Tuning a minibinder against prolyl aminopeptidase

The binder covers a largely hydrophobic surface of a prolyl aminopeptidase from Rhodobacterales, made up of a beta strand and neighboring helices, with several arginines around the rim. The binder has 81 residues and meets this surface with its own strands, loops and a helix.

Target sequence: MERIRTLFNLPRWLIFGGSWGATLSLIYAIQHPDRVAGLVLRGVFLMTRAELAWFYGGGAGAFWPDQWARFSEAIPADERYDLITAYKKRLFSANFAEEARFARLWAGWENALATIDHEASFGDSPIEYARAFARLENHYFSYFGFLEADDWILSQKSVIAPIPAVIVQGRYDMICPPVSAWKLAQGWARADLRMIPAAGHALSEPGISAELVRATDGMRGQARELGF

Starting binder sequence: MFQILMVFYLDDNEIYVYLYFDLDDDGNIEVDIRIYSDDDGDFDFDDIIKRVKKFVKDIFDDDDDDTIKIKIDKNKKLKLQ

Modelled complex:
């Protein structure tokens, strides 16, 4: 009858987010740290200009030049200096056929790099999913997640420092390179960075999915022992 | 797409909330919310829904419900592995 009742009267979340879901989870935890009992983050994305430049500015394209060409060369050469903006014009053109075409190109670029041992993207995402996916990402990336500063998440680590976290990061993540997860974990004593060998970005990577199950079970076990 | 899974305990039950984010034709945020319990216990989902709606609005800093459309799917209990 002791402090367990207090915990049940003020419910706290265990939050599990990957990629942009990790970004949103971190933003929420920064804004409401007293509402978060624990975090499990996959493929850390901090919404920085450096991260966006890596994926949309030709960094990742050095490893996947064929897929990069499909993505970038759909845009006229004089606009390729800023592919996020060039895609925005087409993803929000109010011409459905154009929006659908560029949405599939946007989603296809990410899908091509999602796994290190991928079979190539034979099936395009359904047109409605690709359109929603691409427009949502492009919208927020055009405005850097509407964050106050480029390093805002990293600058707020002291706010979330009391929160236990597990960070599951593929060593060969070509979408969200491990350097972001590394920077996030530095100085966060309660964060456990788990670097997964021979794994990319996707939840479906066997090493990633296996470790996420372990991390989730561990967090649930800790929460149960503390009476969350 | 992406998802967030949120887990908390209510009356000794584990409540699982899956969030899937989307953008509609007008550029508004749509959130598909799927709520599961590890038990068939009867409890009031309305409080959970209110908290999840606040979670979504807090992330997007939106005071106006018209800019965020929320779809909620209450499902039977599922046992996570």
């Amino acid at each position: 009858m002791e402090r367990i009742r207090t915990l049940f009267n003020l419910p706290r979340w265990l939050i599990f987010g990957g990629s942009w879901g990790a970004t949103l989870s971190l933003i929420y935890a920064i804004q409401h740290p007293d509402r978060v009992a624990g975090l499990v983050l996959r493929g850390v994305f901090l919404m920085t200009r450096a991260e966006l430049a890596w994926f949309y500015g030709g960094g990742a394209g050095a490893f996947w030049p064929d897929q990069w060409a499909r993505f970038s060369e759909a845009i006229p050469a004089d606009e390729r200096y800023d592919l996020i903006t060039a895609y925005k014009k087409r993803l929000f053109s109010a011409n459905f056929a154009e929006e659908a075409r560029f949405a599939r190109l946007w989603a296809g670029w990410e899908n091509a790099l999602a796994t290190i041992d991928h079979e190539a993207s034979f099936g395009d995402s359904p047109i409605e999913y690709a359109r929603a996916f691409a427009r949502l990402e492009n919208h927020y990336f055009s405005y850097f997640g509407f964050l106050e500063a480029d390093d805002w998440i990293l600058s707020q680590k002291s706010v979330i420092a009391p929160i236990p976290a597990v960070i599951v990061q593929g060593r060969y993540d070509m979408i969200c390179p491990p350097v972001s997860a590394w920077k996030l974990a530095q100085g966060w004593a309660r964060a456990d960075l788990r670097m997964i060998p021979a794994a990319g970005h996707a939840l479906s990577e066997p090493g990633i999915s296996a470790e996420l199950v372990r991390a989730t079970d561990g967090m649930r076990g800790q929460a149960r022992e503390l009476g969350f | 797409m992406f998802q967030i899974l949120m887990v908390f305990y209510l009356d000794d039950n584990e409540i699982y909330v899956y969030l899937y984010f989307d953008l509609d034709d007008d550029g508004n945020i749509e959130v598909d919310i799927r709520i599961y319990s590890d038990d068939d216990g009867d409890f009031d989902f309305d409080d959970i829904i209110k908290r999840v709606k606040k979670f979504v609005k807090d992330i997007f800093d939106d005071d106006d419900d018209d800019t965020i459309k929320i779809k909620i799917d209450k499902n039977k209990k599922l046992k996570l592995q």

Every structure here is predicted, and each effect on binding is judged from the modelled interface rather than measured. Each mutant is built on and compared with the template, the best design so far. Substitutions are always in the binder.

1. The first mutant changes V to L at position 7 and V to A at position 31. V7 pairs its backbone with target L14 and rests on target F16, while V31 has no steady target contact. The mutant is a better predicted binder and becomes the template. L7 keeps the backbone hydrogen bond and packs against target L14 and R220. Its longer reach probably helps, although A31, still away from the target, could contribute indirectly.

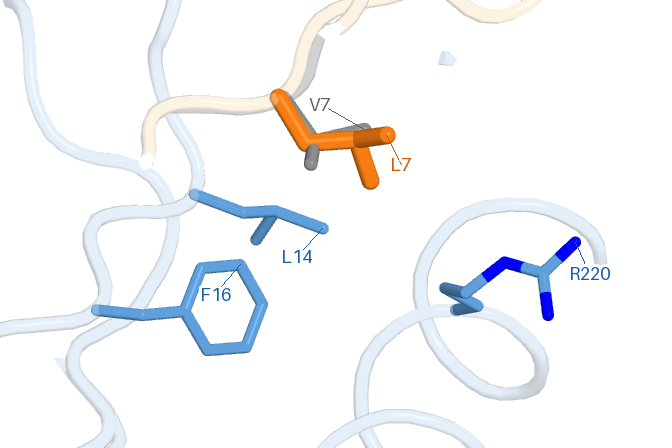
V to L at position 7 beside target L14, F16 and R220, with the old side chain gray, the new one orange and target residues blue. These views use one predicted model apiece and draw its polar contacts as dashes; only those that persist from model to model count as bonds in the text.

2. Next come L to F at position 23, F to Y at 55 and I to M at 59. L23 sits among target F92, R135, L136 and H139; F55 touches target W13, I15 and Y28; I59 touches target L24 and Y28. The combination is computed to be strongly unfavorable. F23 and Y55 keep the same partners, but M59 loses Y28, and binder D25 loses its salt bridge to target R131. A rigid ring at 23 may displace the adjoining loop.

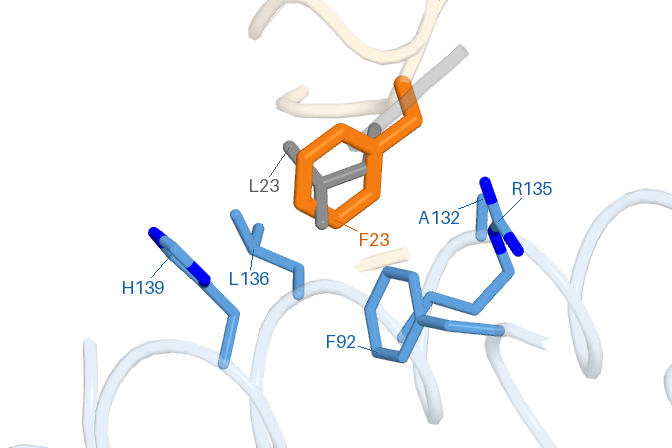
L to F at position 23, with target F92, R135, L136 and H139.

3. Two loop residues change: D to I at position 11 and F to L at 60. D11 has no steady contact, whereas F60 lies against target W20 and Y140. This is a much poorer predicted binder. It cannot be placed reliably on the target, so there are no contacts to explain the loss.

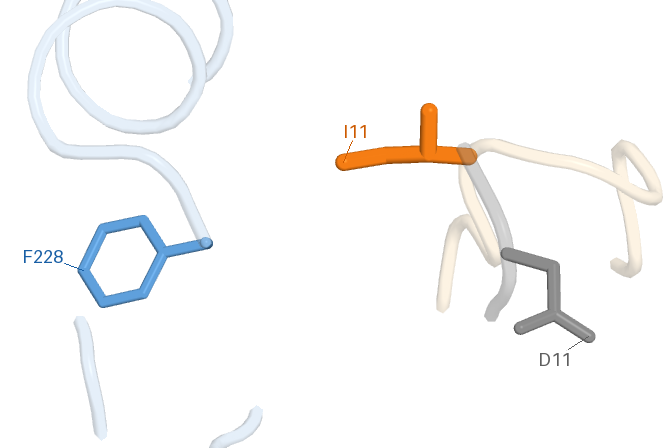
D to I at position 11 near target F228, with the mutant laid onto the template's pose.

4. E to K at position 14 accompanies D to Y at 25. E14 forms salt bridges with target R220 and R224, and D25 forms one with target R131. The pair is computed to be unfavorable. The binder shifts, K14 finds no steady partner, and Y25 contacts target E99 and R131. Removing two acids that face arginines is the likely cost.

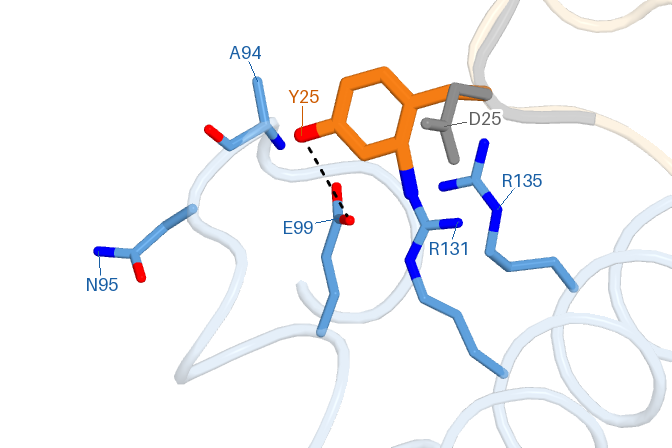
D to Y at position 25, with target E99, R131 and R135.

5. This mutant has L to R at position 7 and L to F at 23. L7 packs on target L14 and R220, and L23 on the patch around target L136. Predicted binding is far poorer, and no dependable pose emerges. An arginine may be unwelcome between a leucine and another positive charge, but F23, shared with mutant 2, is also suspect.

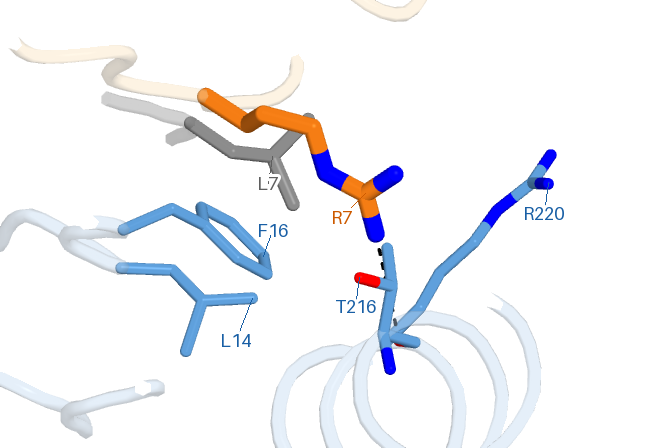
L to R at position 7, with target L14, F16 and R220.

6. The substitutions are M to I at position 6, L to M at 23 and F to L at 60. The old residues touch target W13, the L136 patch, and W20 and Y140, respectively. The result is a better predicted binder, and all three carry forward. I6 adds target I15, M23 keeps all four of the leucine's partners, and L60 only grazes target L24 and Y140. Strand-favoring isoleucine and flexible methionine may fit more comfortably, though none of the three is tested alone. Since L60 is tolerated here, suspicion in mutant 3 falls on I11.

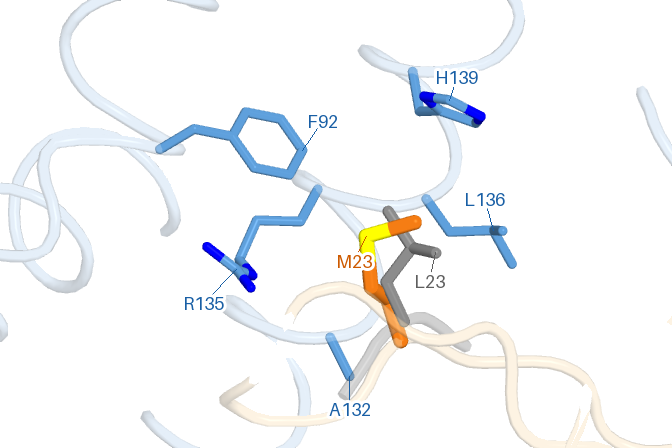
L to M at position 23, with target F92, R135, L136 and H139.

7. F to Y at position 8 is paired with D to A at 58. F8 rests on target W13, and D58 on target Y28 and H32. The changes are computed to be unfavorable. Y8 touches both P11 and W13 of the target, A58 retains only Y28, and binder I6 loses target I15. These small rearrangements do not clearly account for the decline.

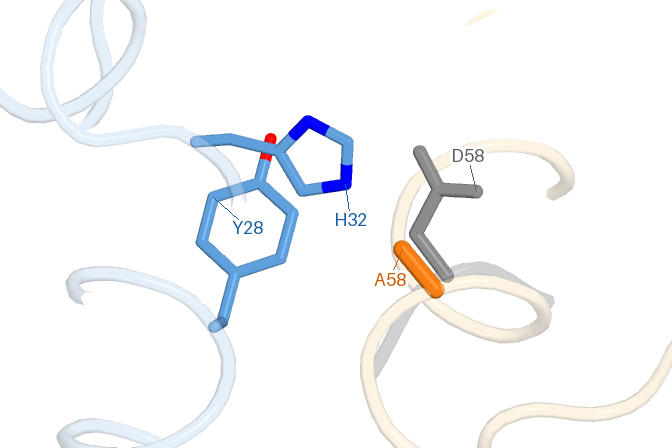
D to A at position 58, with target Y28 and H32.

8. Here the changes are M to D at position 1, Y to H at 9 and I to R at 59. M1 brushes target Y129, Y9 lies on target F228, and I59 on target L24 and Y28. The mutant is a far poorer predicted binder, with no trustworthy placement. All three substitutions add polarity, and a charge against the hydrophobic L24 and Y28 is plausibly costly.

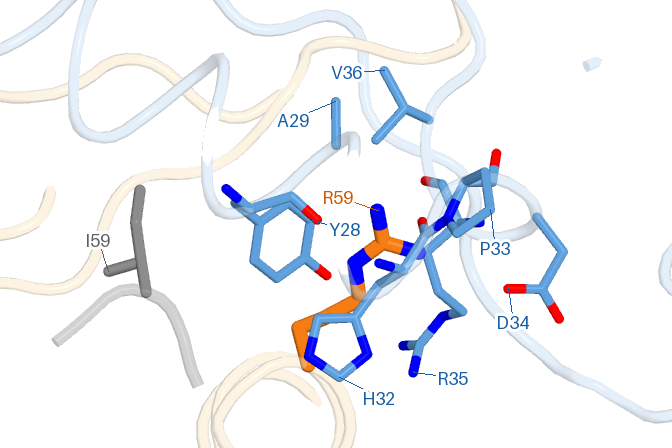
I to R at position 59 near target Y28, H32 and R35, with the mutant laid onto the template's pose.

9. The second strand takes F to W at position 21, M to N at 23 and D to Q at 24. F21 touches target W20 and L24, M23 occupies the L136 patch, and D24 makes a backbone hydrogen bond to target R135. These are computed to be highly unfavorable together. The binder moves, W21 lands on target Y129 and L136, and neither N23 nor Q24 holds a steady contact. Short, polar asparagine is probably a weak replacement for methionine's nonpolar packing.

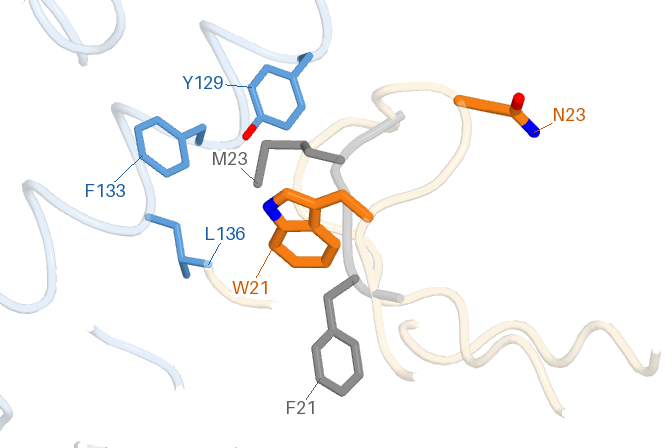
M to N at position 23 and F to W at 21, with target Y129, F133 and L136 and the old binder laid onto the new pose.

10. L to Y at position 7 comes with D to G at 58. L7 contacts target L14 and R220, and D58 contacts target Y28 and H32. The computed effect is about neutral, and the template stays. Y7 keeps the leucine's partners, while G58 makes a backbone hydrogen bond to target Q31. Position 7 apparently has room for a ring, and the acid at 58 seems dispensable, unless opposing effects cancel.

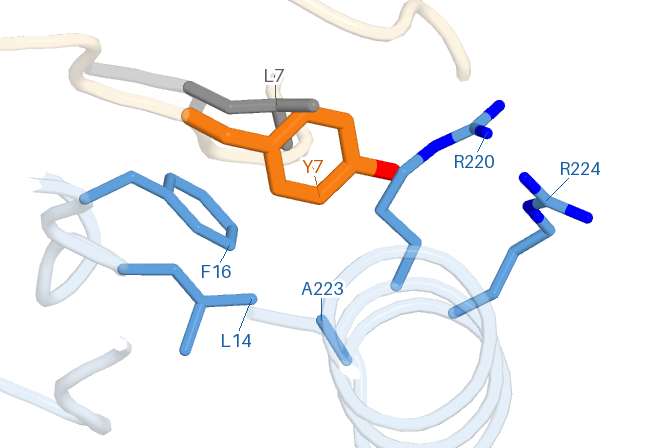
L to Y at position 7, with target L14, F16 and R220.

11. This mutant carries K to E at position 54, in the helix, and D to H at 61, in the following loop. Neither old residue touches the target steadily. The pair is computed to be favorable, and both enter the template. E54 lightly touches target R35, and H61 skims target Y140 and F146. Swapping a positive charge for a negative one near an arginine may help, but contacts this faint leave the cause uncertain.

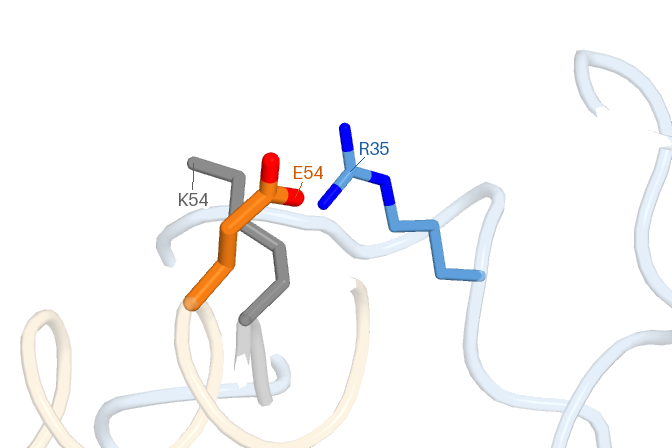
K to E at position 54, with target R35.

12. F to L at position 8 joins E to D at 14. F8 packs on target P11 and W13, and E14 pairs with target R220. A much poorer predicted binder results. D14 bridges to both R220 and R224, but L8 takes up the contacts with target L14 and R220 typical of position 7. This suggests that the strand slips out of register, perhaps for want of the ring against W13.

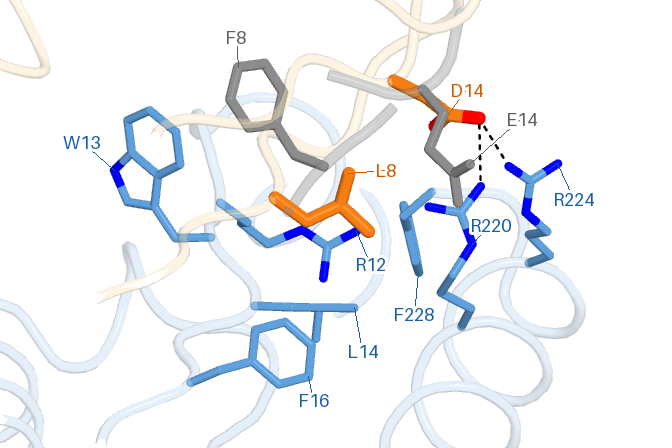
F to L at position 8 and E to D at 14, with target W13, L14, R220 and R224.

13. The changes are M to R at position 1, D to I at 11 and Y to W at 16. M1 touches target L203, D11 has no steady partner, and Y16 just reaches target R220. They are computed to be strongly unfavorable. R1 and W16 make only glancing contacts, while I11 packs on target L14, A223 and F228. The pose shifts and binder L5 loses its backbone bond to target F16, so the new hydrophobic contact may pull the strand out of place.

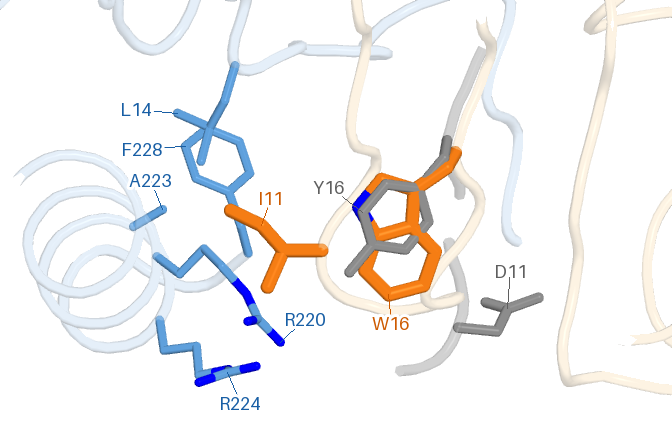
D to I at position 11 and Y to W at 16, with target L14, R220, A223 and F228 and the old binder laid onto the new pose.

14. L to D at position 10 is combined with D to I at 11. Neither old residue has a steady target contact. The mutant is a far poorer predicted binder. D10 meets target W13, I11 settles on target L14, A223 and F228, and the shifted binder again loses the bond between its L5 and target F16. The repeat points to I11, which may also spoil a turn that suits aspartate.

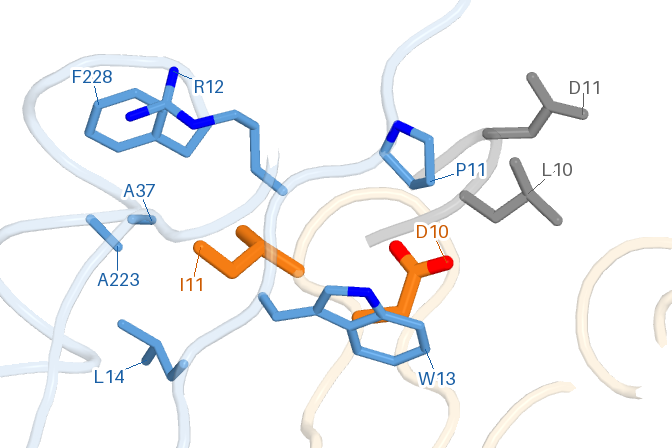
D to I at position 11 and L to D at 10, with target W13, L14, A223 and F228 and the old binder laid onto the new pose.

15. L to D at position 10 now comes with Y to W at 16. L10 makes no steady contact, and Y16 grazes target R220. This is a poorer predicted binder. D10 stays clear of the target, W16 packs on R220, and binder L7 loses target F228. Aspartate may weaken the binder's own strand. The drop is milder than in mutants 13 and 14, which further implicates I11.

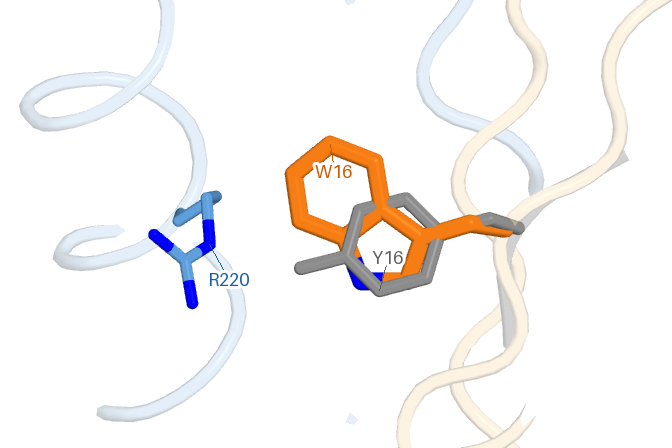
Y to W at position 16, with target R220.

16. This mutant has E to D at position 14, F to I at 21 and D to S at 22. E14 pairs with target R220, F21 rests on target L24, and D22 brushes target A132 and L136. The set is computed to be very unfavorable. D14 bridges to R220 and R224, and S22 keeps the same light contacts. I21 trades L24 for L136, and binder D24 loses its bond to target R135. Losing the ring may loosen this strand, though D14, shared with mutant 12, could also be responsible.

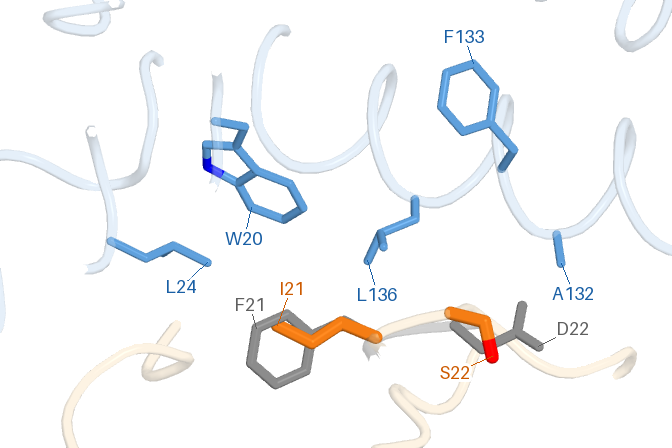
F to I at position 21 and D to S at 22, with target L24, A132 and L136.

The best design is mutant 11, which accumulates I6, L7, M23, A31, E54, L60 and H61. It is a far better predicted binder than the start, and its interface is modelled with confidence.

Final binder sequence: MFQILILFYLDDNEIYVYLYFDMDDDGNIEADIRIYSDDDGDFDFDDIIKRVKEFVKDILHDDDDDTIKIKIDKNKKLKLQ

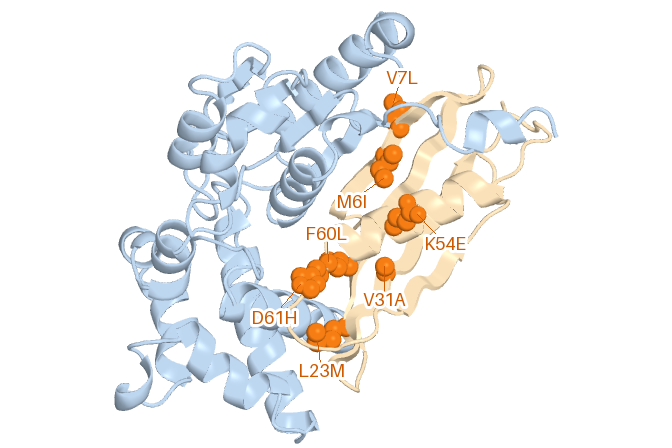
The whole final complex, with the target pale blue, the binder pale orange and the side chains that differ from the start as orange spheres.

The predictions favor a binder whose first strand stays in register, with positions 5 and 7 bonded to the backbone of target F16 and L14. They favor leucine, or possibly tyrosine, at 7 and phenylalanine at 8 against target W13. Around that strand they favor nonpolar side chains: F21 and I59 on target L24, F55 on target W13 and Y28, and methionine or leucine at 23 on the L136 patch. At the rim they favor acids facing arginines, with E14 at target R220, D25 at R131 and perhaps E54 near R35.

Substitutions to avoid, all tested only in combination, are isoleucine at 11, arginine at 7 or 59, phenylalanine or asparagine at 23, replacements for F21, and reversing or shortening E14. Added hydrophobic contact is not favored when it comes at the expense of the strand pairing.